How does a small protein grip a surface where oily side chains lie among charged ones? This site on an AP2 domain-containing protein from Eubacteriales mixes valine, leucine and tryptophan with arginines and lysines. A binder has to cover the nonpolar groups while leaving each charge either a partner or access to water.

The target sequence is: MQKKNRESVHDRLHIVDGICVEWLKYRKKRSDSSSGFRGVYKTKRGKYRVTIGFKKMRYQLGTYDTFEEAIDARMKAEVVLHDRFLNAYEKWQEKEKQDPQWAKENPLFFNVHYENGQFDIETNM

The starting minibinder, 72 residues long, is: MKEFEGLSTKEGYKKMHSFIRKMIKSLKKKSKSEEDREELDEIKAALDNYKDDYDDGSGFLFYLLEILMEFL

Structure prediction before any mutation:
């Protein structure tokens, strides 16, 4: 009976394996060249500390001598974490459309392991 | 020892996160619709997942605020 003048929140927010899909899509689409500085912090010694956040974790990616090296490290981590997850989600969605029962039995998971400066992703996609 | 720029960004993020949480609570109290309260809980769950995500900017918080403004 209640008529809404707005889109359903269910259609605007999708939490999958503890990750908000819209956060990734929204951040990527709103990112400009200046936002490529996010997660890069200048230290008092003139170097650059790099971090990245994902699934309620904050990863320390290292300290670099130049800004360009720091941006490169940040962008590579974004590919491995943020872009990789979005790709996994899109593949999972396509399989869900084709076989909803499979999707119920195989919820997407995307587990991050970070050791020795390297990410190791465990996922069913 | 803290050796980084963006300390004001972290505090700004925390303030905006807290503001949105309080806004959700207020909207739930004023709501006459169980469906609206359930949707506000979905927004709160999303907000809780990004409590400490200040390194990646405030874009997500602005997105949530945009959604919440439609409840006013």
């Amino acid at each position: 009976m209640q008529k809404k003048n707005r889109e359903s929140v269910h259609d605007r927010l999708h939490i999958v394996d503890g990750i908000c899909v819209e956060w990734l899509k929204y951040r990527k689409k709103r990112s400009d060249s200046s936002s490529g500085f996010r997660g890069v912090y200048k230290t008092k010694r003139g170097k650059y500390r790099v971090t990245i956040g994902f699934k309620k974790m904050r990863y320390q990616l290292g300290t670099y001598d130049t800004f360009e090296e720091a941006i490169d490290a940040r962008m590579k981590a974004e590919v491995v974490l943020h872009d990789r997850f979005l790709n996994a989600y899109e593949k999972w969605q396509e399989k869900e459309k084709q076989d909803p029962q499979w999707a119920k039995e195989n919820p997407l998971f995307f587990n991050v392991h970070y050791e020795n400066g390297q990410f190791d992703i465990e996922t069913n996609m | 020892m803290k050796e980084f720029e963006g300390l004001s960004t972290k505090e700004g993020y925390k303030k905006m996160h807290s503001f949105i949480r309080k806004m959700i609570k207020s909207l739930k109290k004023k709501s006459k619709s169980e469906e609206d309260r359930e949707e506000l809980d979905e927004i709160k769950a999303a907000l809780d997942n990004y409590k400490d995500d200040y390194d990646d900017g405030s874009g997500f918080l602005f997105y949530l605020l945009e959604i919440l403004m439609e409840f006013l």

The binder meets the target through its second and third helices and the loop between them. Each candidate is built on and compared with the parent sequence, meaning the best design so far. All structures and binding effects here come from computation, not from experiment.

What happens with Y50V, in the binder's second helix? The change brings a predicted gain and is kept. Tyr50 rests against the target's Cys20 and Trp23 and hydrogen-bonds to the Cys20 backbone, whereas valine touches only Trp23. A compact side chain may fit more easily, but the contacts alone do not explain the gain.

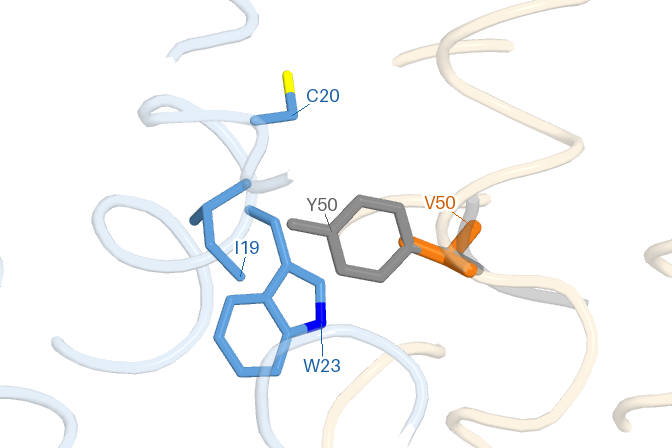
Y50V beside the target's Ile19, Cys20 and Trp23, with the old side chain gray, the new one orange and target residues blue. Only one of the repeated predictions is pictured each time, with dashes for its possible hydrogen bonds; the discussion ignores those that don't recur across predictions.

How does Y54W fare in the binder's loop? Its predicted effect is positive, so it joins the parent sequence. Both rings lie against the target's Arg58, although only tyrosine hydrogen-bonds to it. Tryptophan's broader face may be the better partner for arginine's flat, charged end.

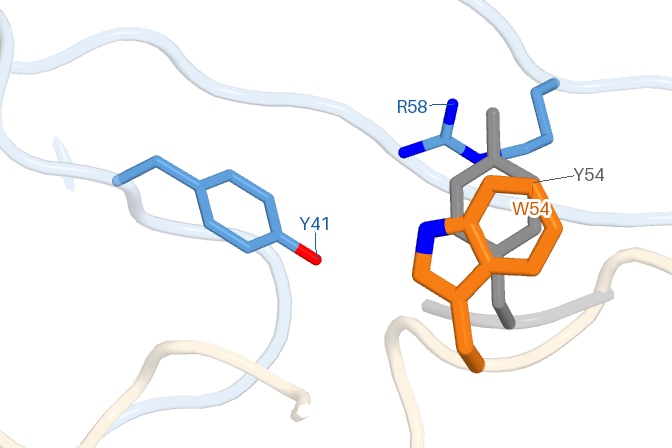
Y54W with the target's Tyr41 and Arg58.

What does Y63V do in the third helix? It gives a predicted loss, and Tyr63 stays. The tyrosine hydrogen-bonds to the backbone of the target's Arg12 and touches its Leu13, Glu22 and Tyr26. Valine reaches only Tyr26, which suggests that it is too short to span this patch.

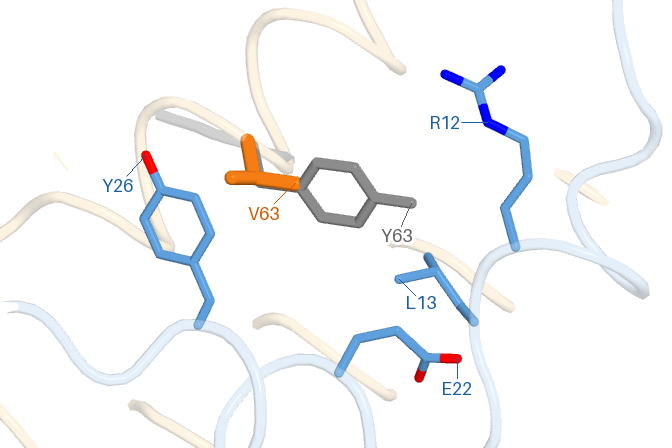
Y63V among the target's Arg12, Leu13, Glu22 and Tyr26.

What about I43L in the second helix together with W54T in the loop? The predicted effect is negative, and neither is kept. Leucine meets the target's Val9 and Leu13 just as isoleucine does, while threonine gives up the target's Arg58 and only grazes its Arg38. The binder also shifts on the target. Losing the ring is a plausible cause, but the two changes cannot be separated.

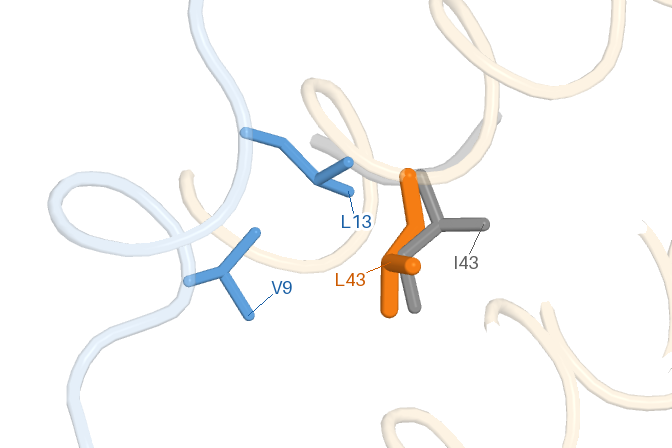
I43L against the target's Val9 and Leu13.

How does A45E turn out in the second helix? The result is a predicted gain, and Glu45 is carried forward. Alanine hardly reaches the target's Ile15, whereas glutamate settles against it, and the binder's Asn49 gains a hydrogen bond to the target's Lys56. Glutamate's carbon stem probably supplies nonpolar contact while its charge stays in water.

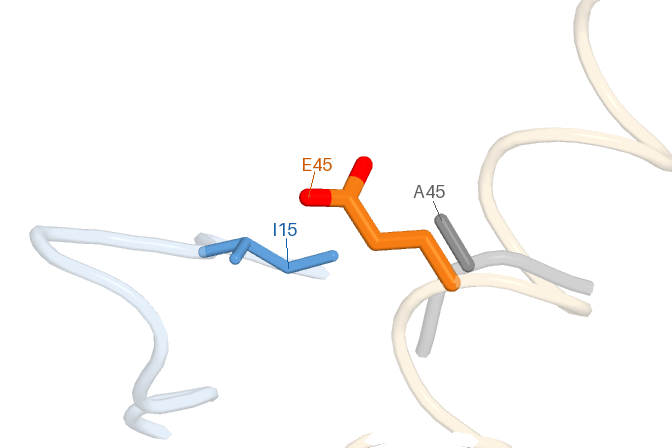
A45E next to the target's Ile15.

What follows from W54Y in this parent sequence? Returning to tyrosine is a predicted loss, so Trp54 remains. Tyrosine keeps the contact with the target's Arg58 and restores the hydrogen bond to it. Both directions of this swap suggest that ring surface is worth more here than that bond.

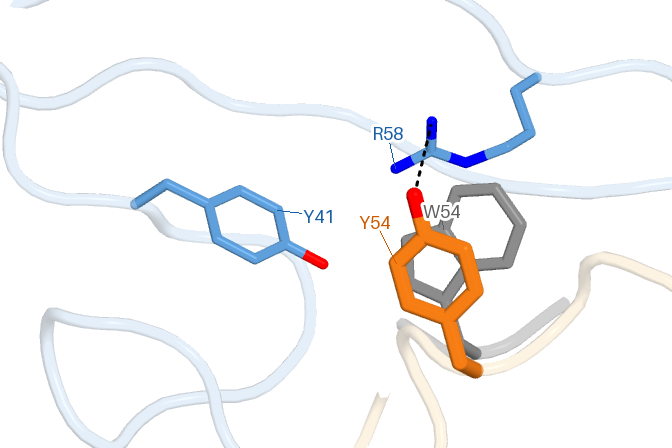
W54Y with the target's Tyr41 and Arg58.

What is the effect of E39W in the second helix? It causes a large predicted loss and is dropped. Glu39 forms salt bridges with the target's Lys4 and Arg6, and hydrogen-bonds to its Ser8 and the backbone of its Val9. Tryptophan retains only nonpolar contact with Val9, and the binder's Glu35 also loses its bridge to Lys4. Bulk apparently cannot replace this polar network.

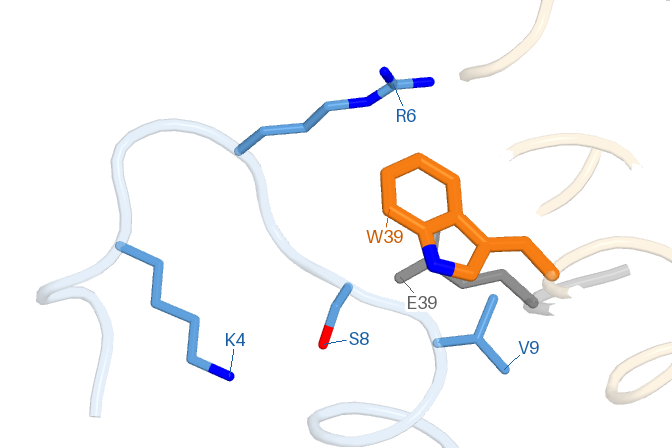
E39W near the target's Lys4, Arg6, Ser8 and Val9.

How does the third helix respond to F60V? The predicted effect is negative, and Phe60 is retained. Its ring lies among the target's Leu13, Cys20, Glu22 and Trp23, while valine touches Trp23 alone. The smaller side chain probably leaves this space underfilled.

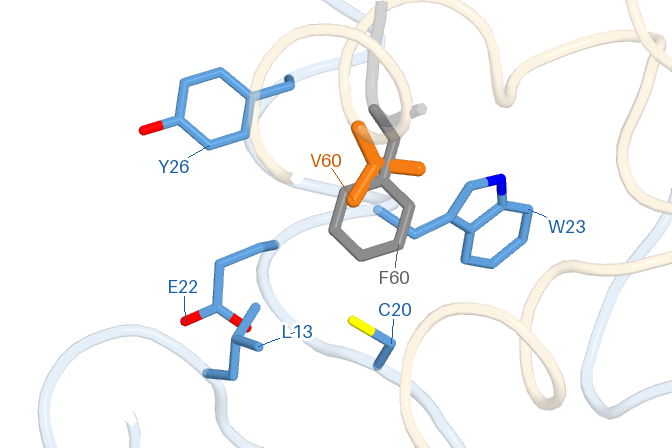
F60V among the target's Leu13, Cys20, Glu22, Trp23 and Tyr26.

What if the loop takes both W54N and D55R? This candidate shows a large predicted loss and is set aside. Asn54 only brushes the target's Arg58. Asp55 forms a salt bridge with that arginine and hydrogen-bonds to the target's Tyr41 and Thr51, but Arg55 merely leans on Tyr41. A positive charge near Arg58 is probably unwelcome, though its cost cannot be told apart from that of removing Trp54.

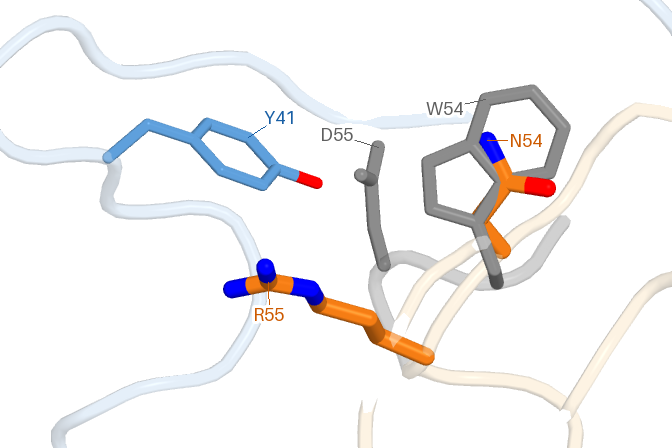
D55R and W54N with the target's Tyr41, the old binder overlaid on the new pose.

Where does E39A lead? Its predicted effect is strongly negative, so Glu39 stays. Alanine still touches the target's Val9 but makes none of glutamate's salt bridges or hydrogen bonds. Since small and large replacements both fare badly, the missing carboxylate is a likelier cause than size.

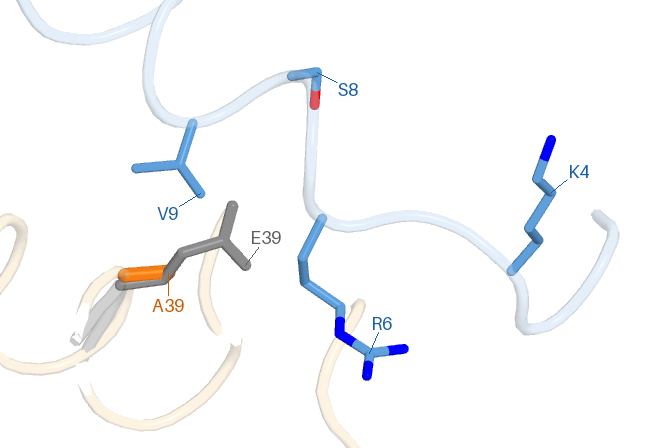
E39A near the target's Lys4, Arg6, Ser8 and Val9.

What comes of E45W? The outcome is a large predicted loss, and the parent sequence keeps Glu45. Tryptophan holds on to the target's Ile15 and adds contact with its Gly18, while new hydrogen bonds appear elsewhere. These contacts do not account for the loss.

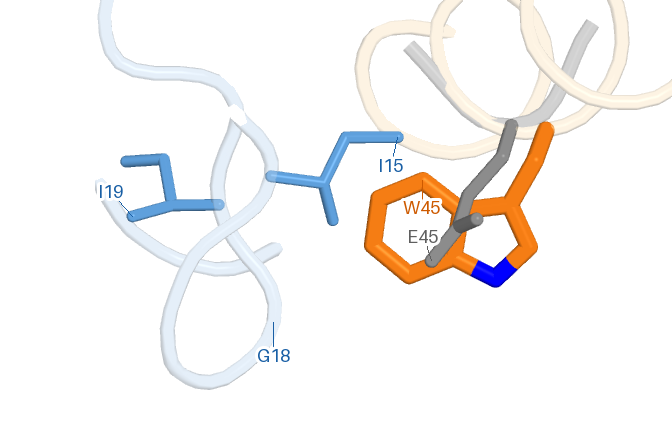
E45W beside the target's Ile15, Gly18 and Ile19.

How does F60W compare with the parent sequence? It brings a large predicted loss and is not kept. Tryptophan still meets the target's Leu13, Cys20 and Trp23, trading Glu22 for Tyr26. So similar a set of neighbors explains little, though the larger ring may fit the space poorly.

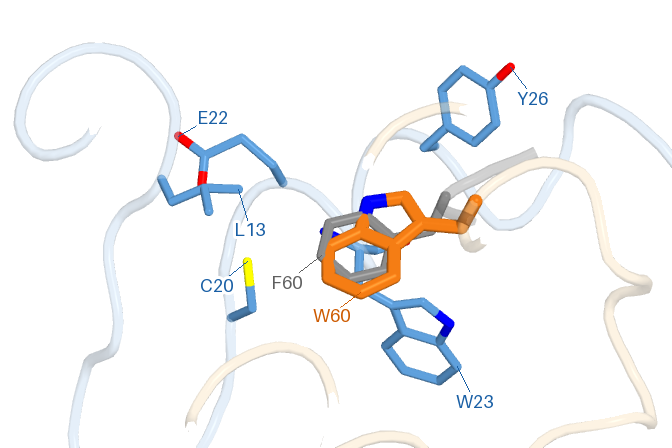
F60W among the target's Leu13, Cys20, Glu22, Trp23 and Tyr26.

What does F60Q do? The predicted effect is strongly negative, and Phe60 again remains. The binder cannot be placed on the target with confidence, so glutamine's contacts are unknown. Taken with valine and tryptophan, the result suggests that this spot suits a nonpolar ring of phenylalanine's size.

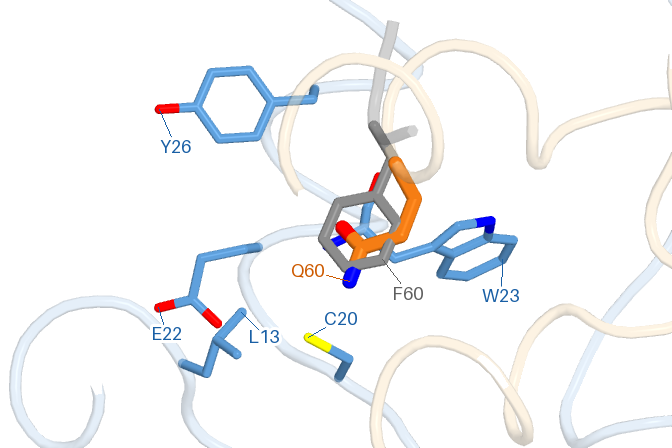
F60Q with the target's Leu13, Cys20, Glu22, Trp23 and Tyr26.

What happens when the second helix takes D36E and E42L together? The pair yields a predicted gain, and both enter the parent sequence. Glu42 touches only the target's Val9, whereas Leu42 also reaches its His10, Leu13 and Ile15. Asp36 has a salt bridge to the target's Arg6, but Glu36 finds no lasting partner. Elsewhere, the binder's Glu66 gains a bridge to the target's Arg12, and Glu39 loses its bridge to the target's Lys4. Better nonpolar coverage by leucine is a plausible reason, but neither change is tested alone.

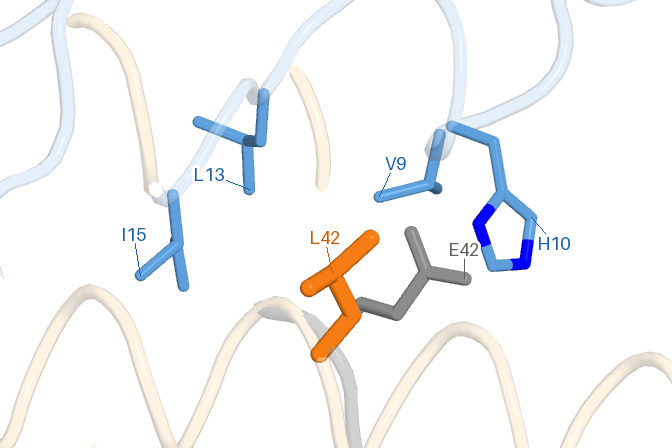
E42L against the target's Val9, His10, Leu13 and Ile15.

How do L42V and W54P fare as a pair? They produce a large predicted loss, and neither is carried forward. Val42 keeps the target's Val9 and Leu13 but falls short of its His10 and Ile15. Pro54 scarcely meets the target's Arg58 and may also constrain the loop's backbone. Either change, or both, could be responsible.

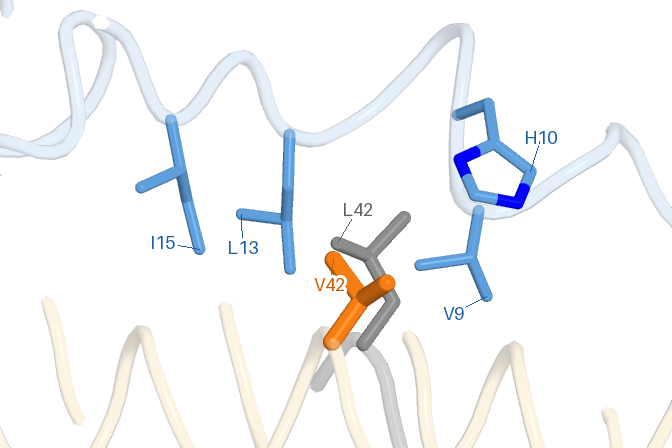
L42V with the target's Val9, His10, Leu13 and Ile15.

What about D52Y in the loop? The predicted effect is negative, so Asp52 stays. Both residues touch the target's Arg58 and hydrogen-bond to it through their own backbone. Aspartate's negative charge may suit this basic neighborhood better, and the binder's Glu66 also loses its bridge to the target's Arg12.

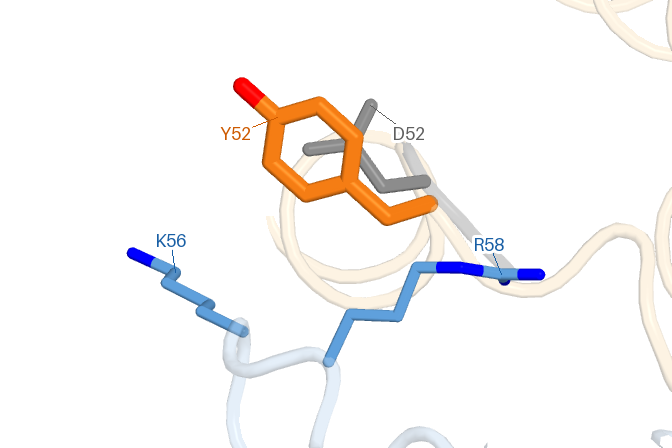
D52Y near the target's Lys56 and Arg58.

What does D52K do at the same position? It leads to a large predicted loss and is set aside. Lysine makes no lasting contact with the target, the binder shifts, and its Asn49 parts from the target's Lys56. Repulsion from Lys56 and Arg58 would fit the order seen here, with acidic ahead of neutral and neutral ahead of basic.

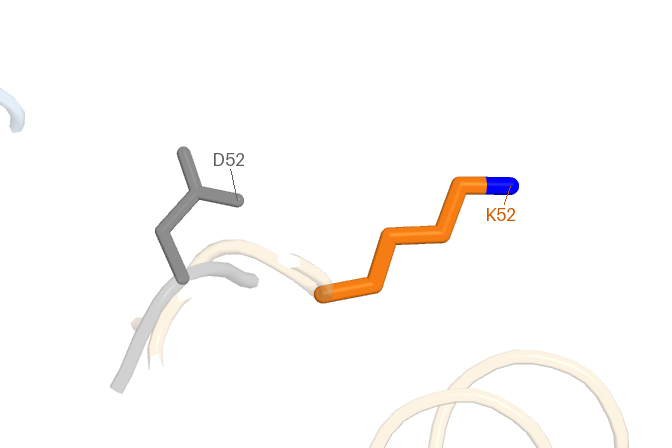
D52K with the old binder overlaid on the new pose and no target residue near enough to draw.

Which design ranks highest overall? It carries D36E, E42L, A45E, Y50V and Y54W. Together they give a large predicted gain over the start, with a confidently modelled interface.

Its sequence is: MKEFEGLSTKEGYKKMHSFIRKMIKSLKKKSKSEEEREELDLIKEALDNVKDDWDDGSGFLFYLLEILMEFL

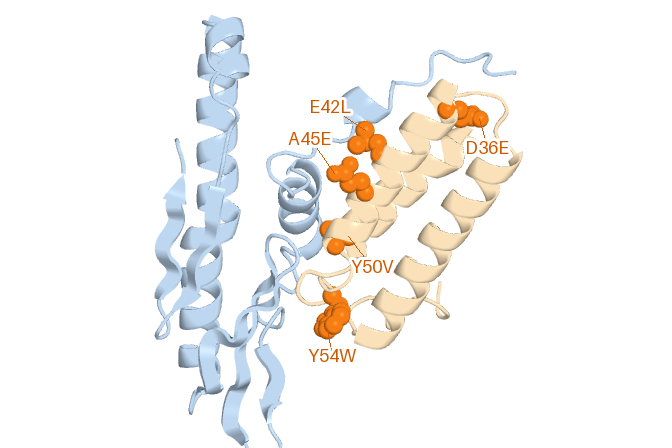
The final complex, with the target pale blue, the binder pale orange and the side chains that differ from the start as orange spheres.

What, then, does this target want from a binder? The predictions favor a closely fitted nonpolar center. The binder's Phe60 sits against the target's Leu13, Cys20 and Trp23, with the long ring of Tyr63 alongside and a compact valine at position 50. Leu42 and Ile43 of the binder cover the target's Val9 and Leu13, although their separate contributions are untested.

Around that center, the predictions favor acidic side chains facing the target's basic and hydrogen-bonding groups: binder Glu39 at the target's Arg6, Ser8 and Val9 backbone, and binder Asp52 and probably Asp55 by the target's Arg58. They also prefer tryptophan at binder position 54 against that arginine, and glutamate at 45 against the target's Ile15. They argue against removing the carboxylate at 39, putting positive charge in the loop near Arg58, shrinking the rings at 54, 60 or 63, placing glutamine at 60, and introducing tryptophan at 45 or 60.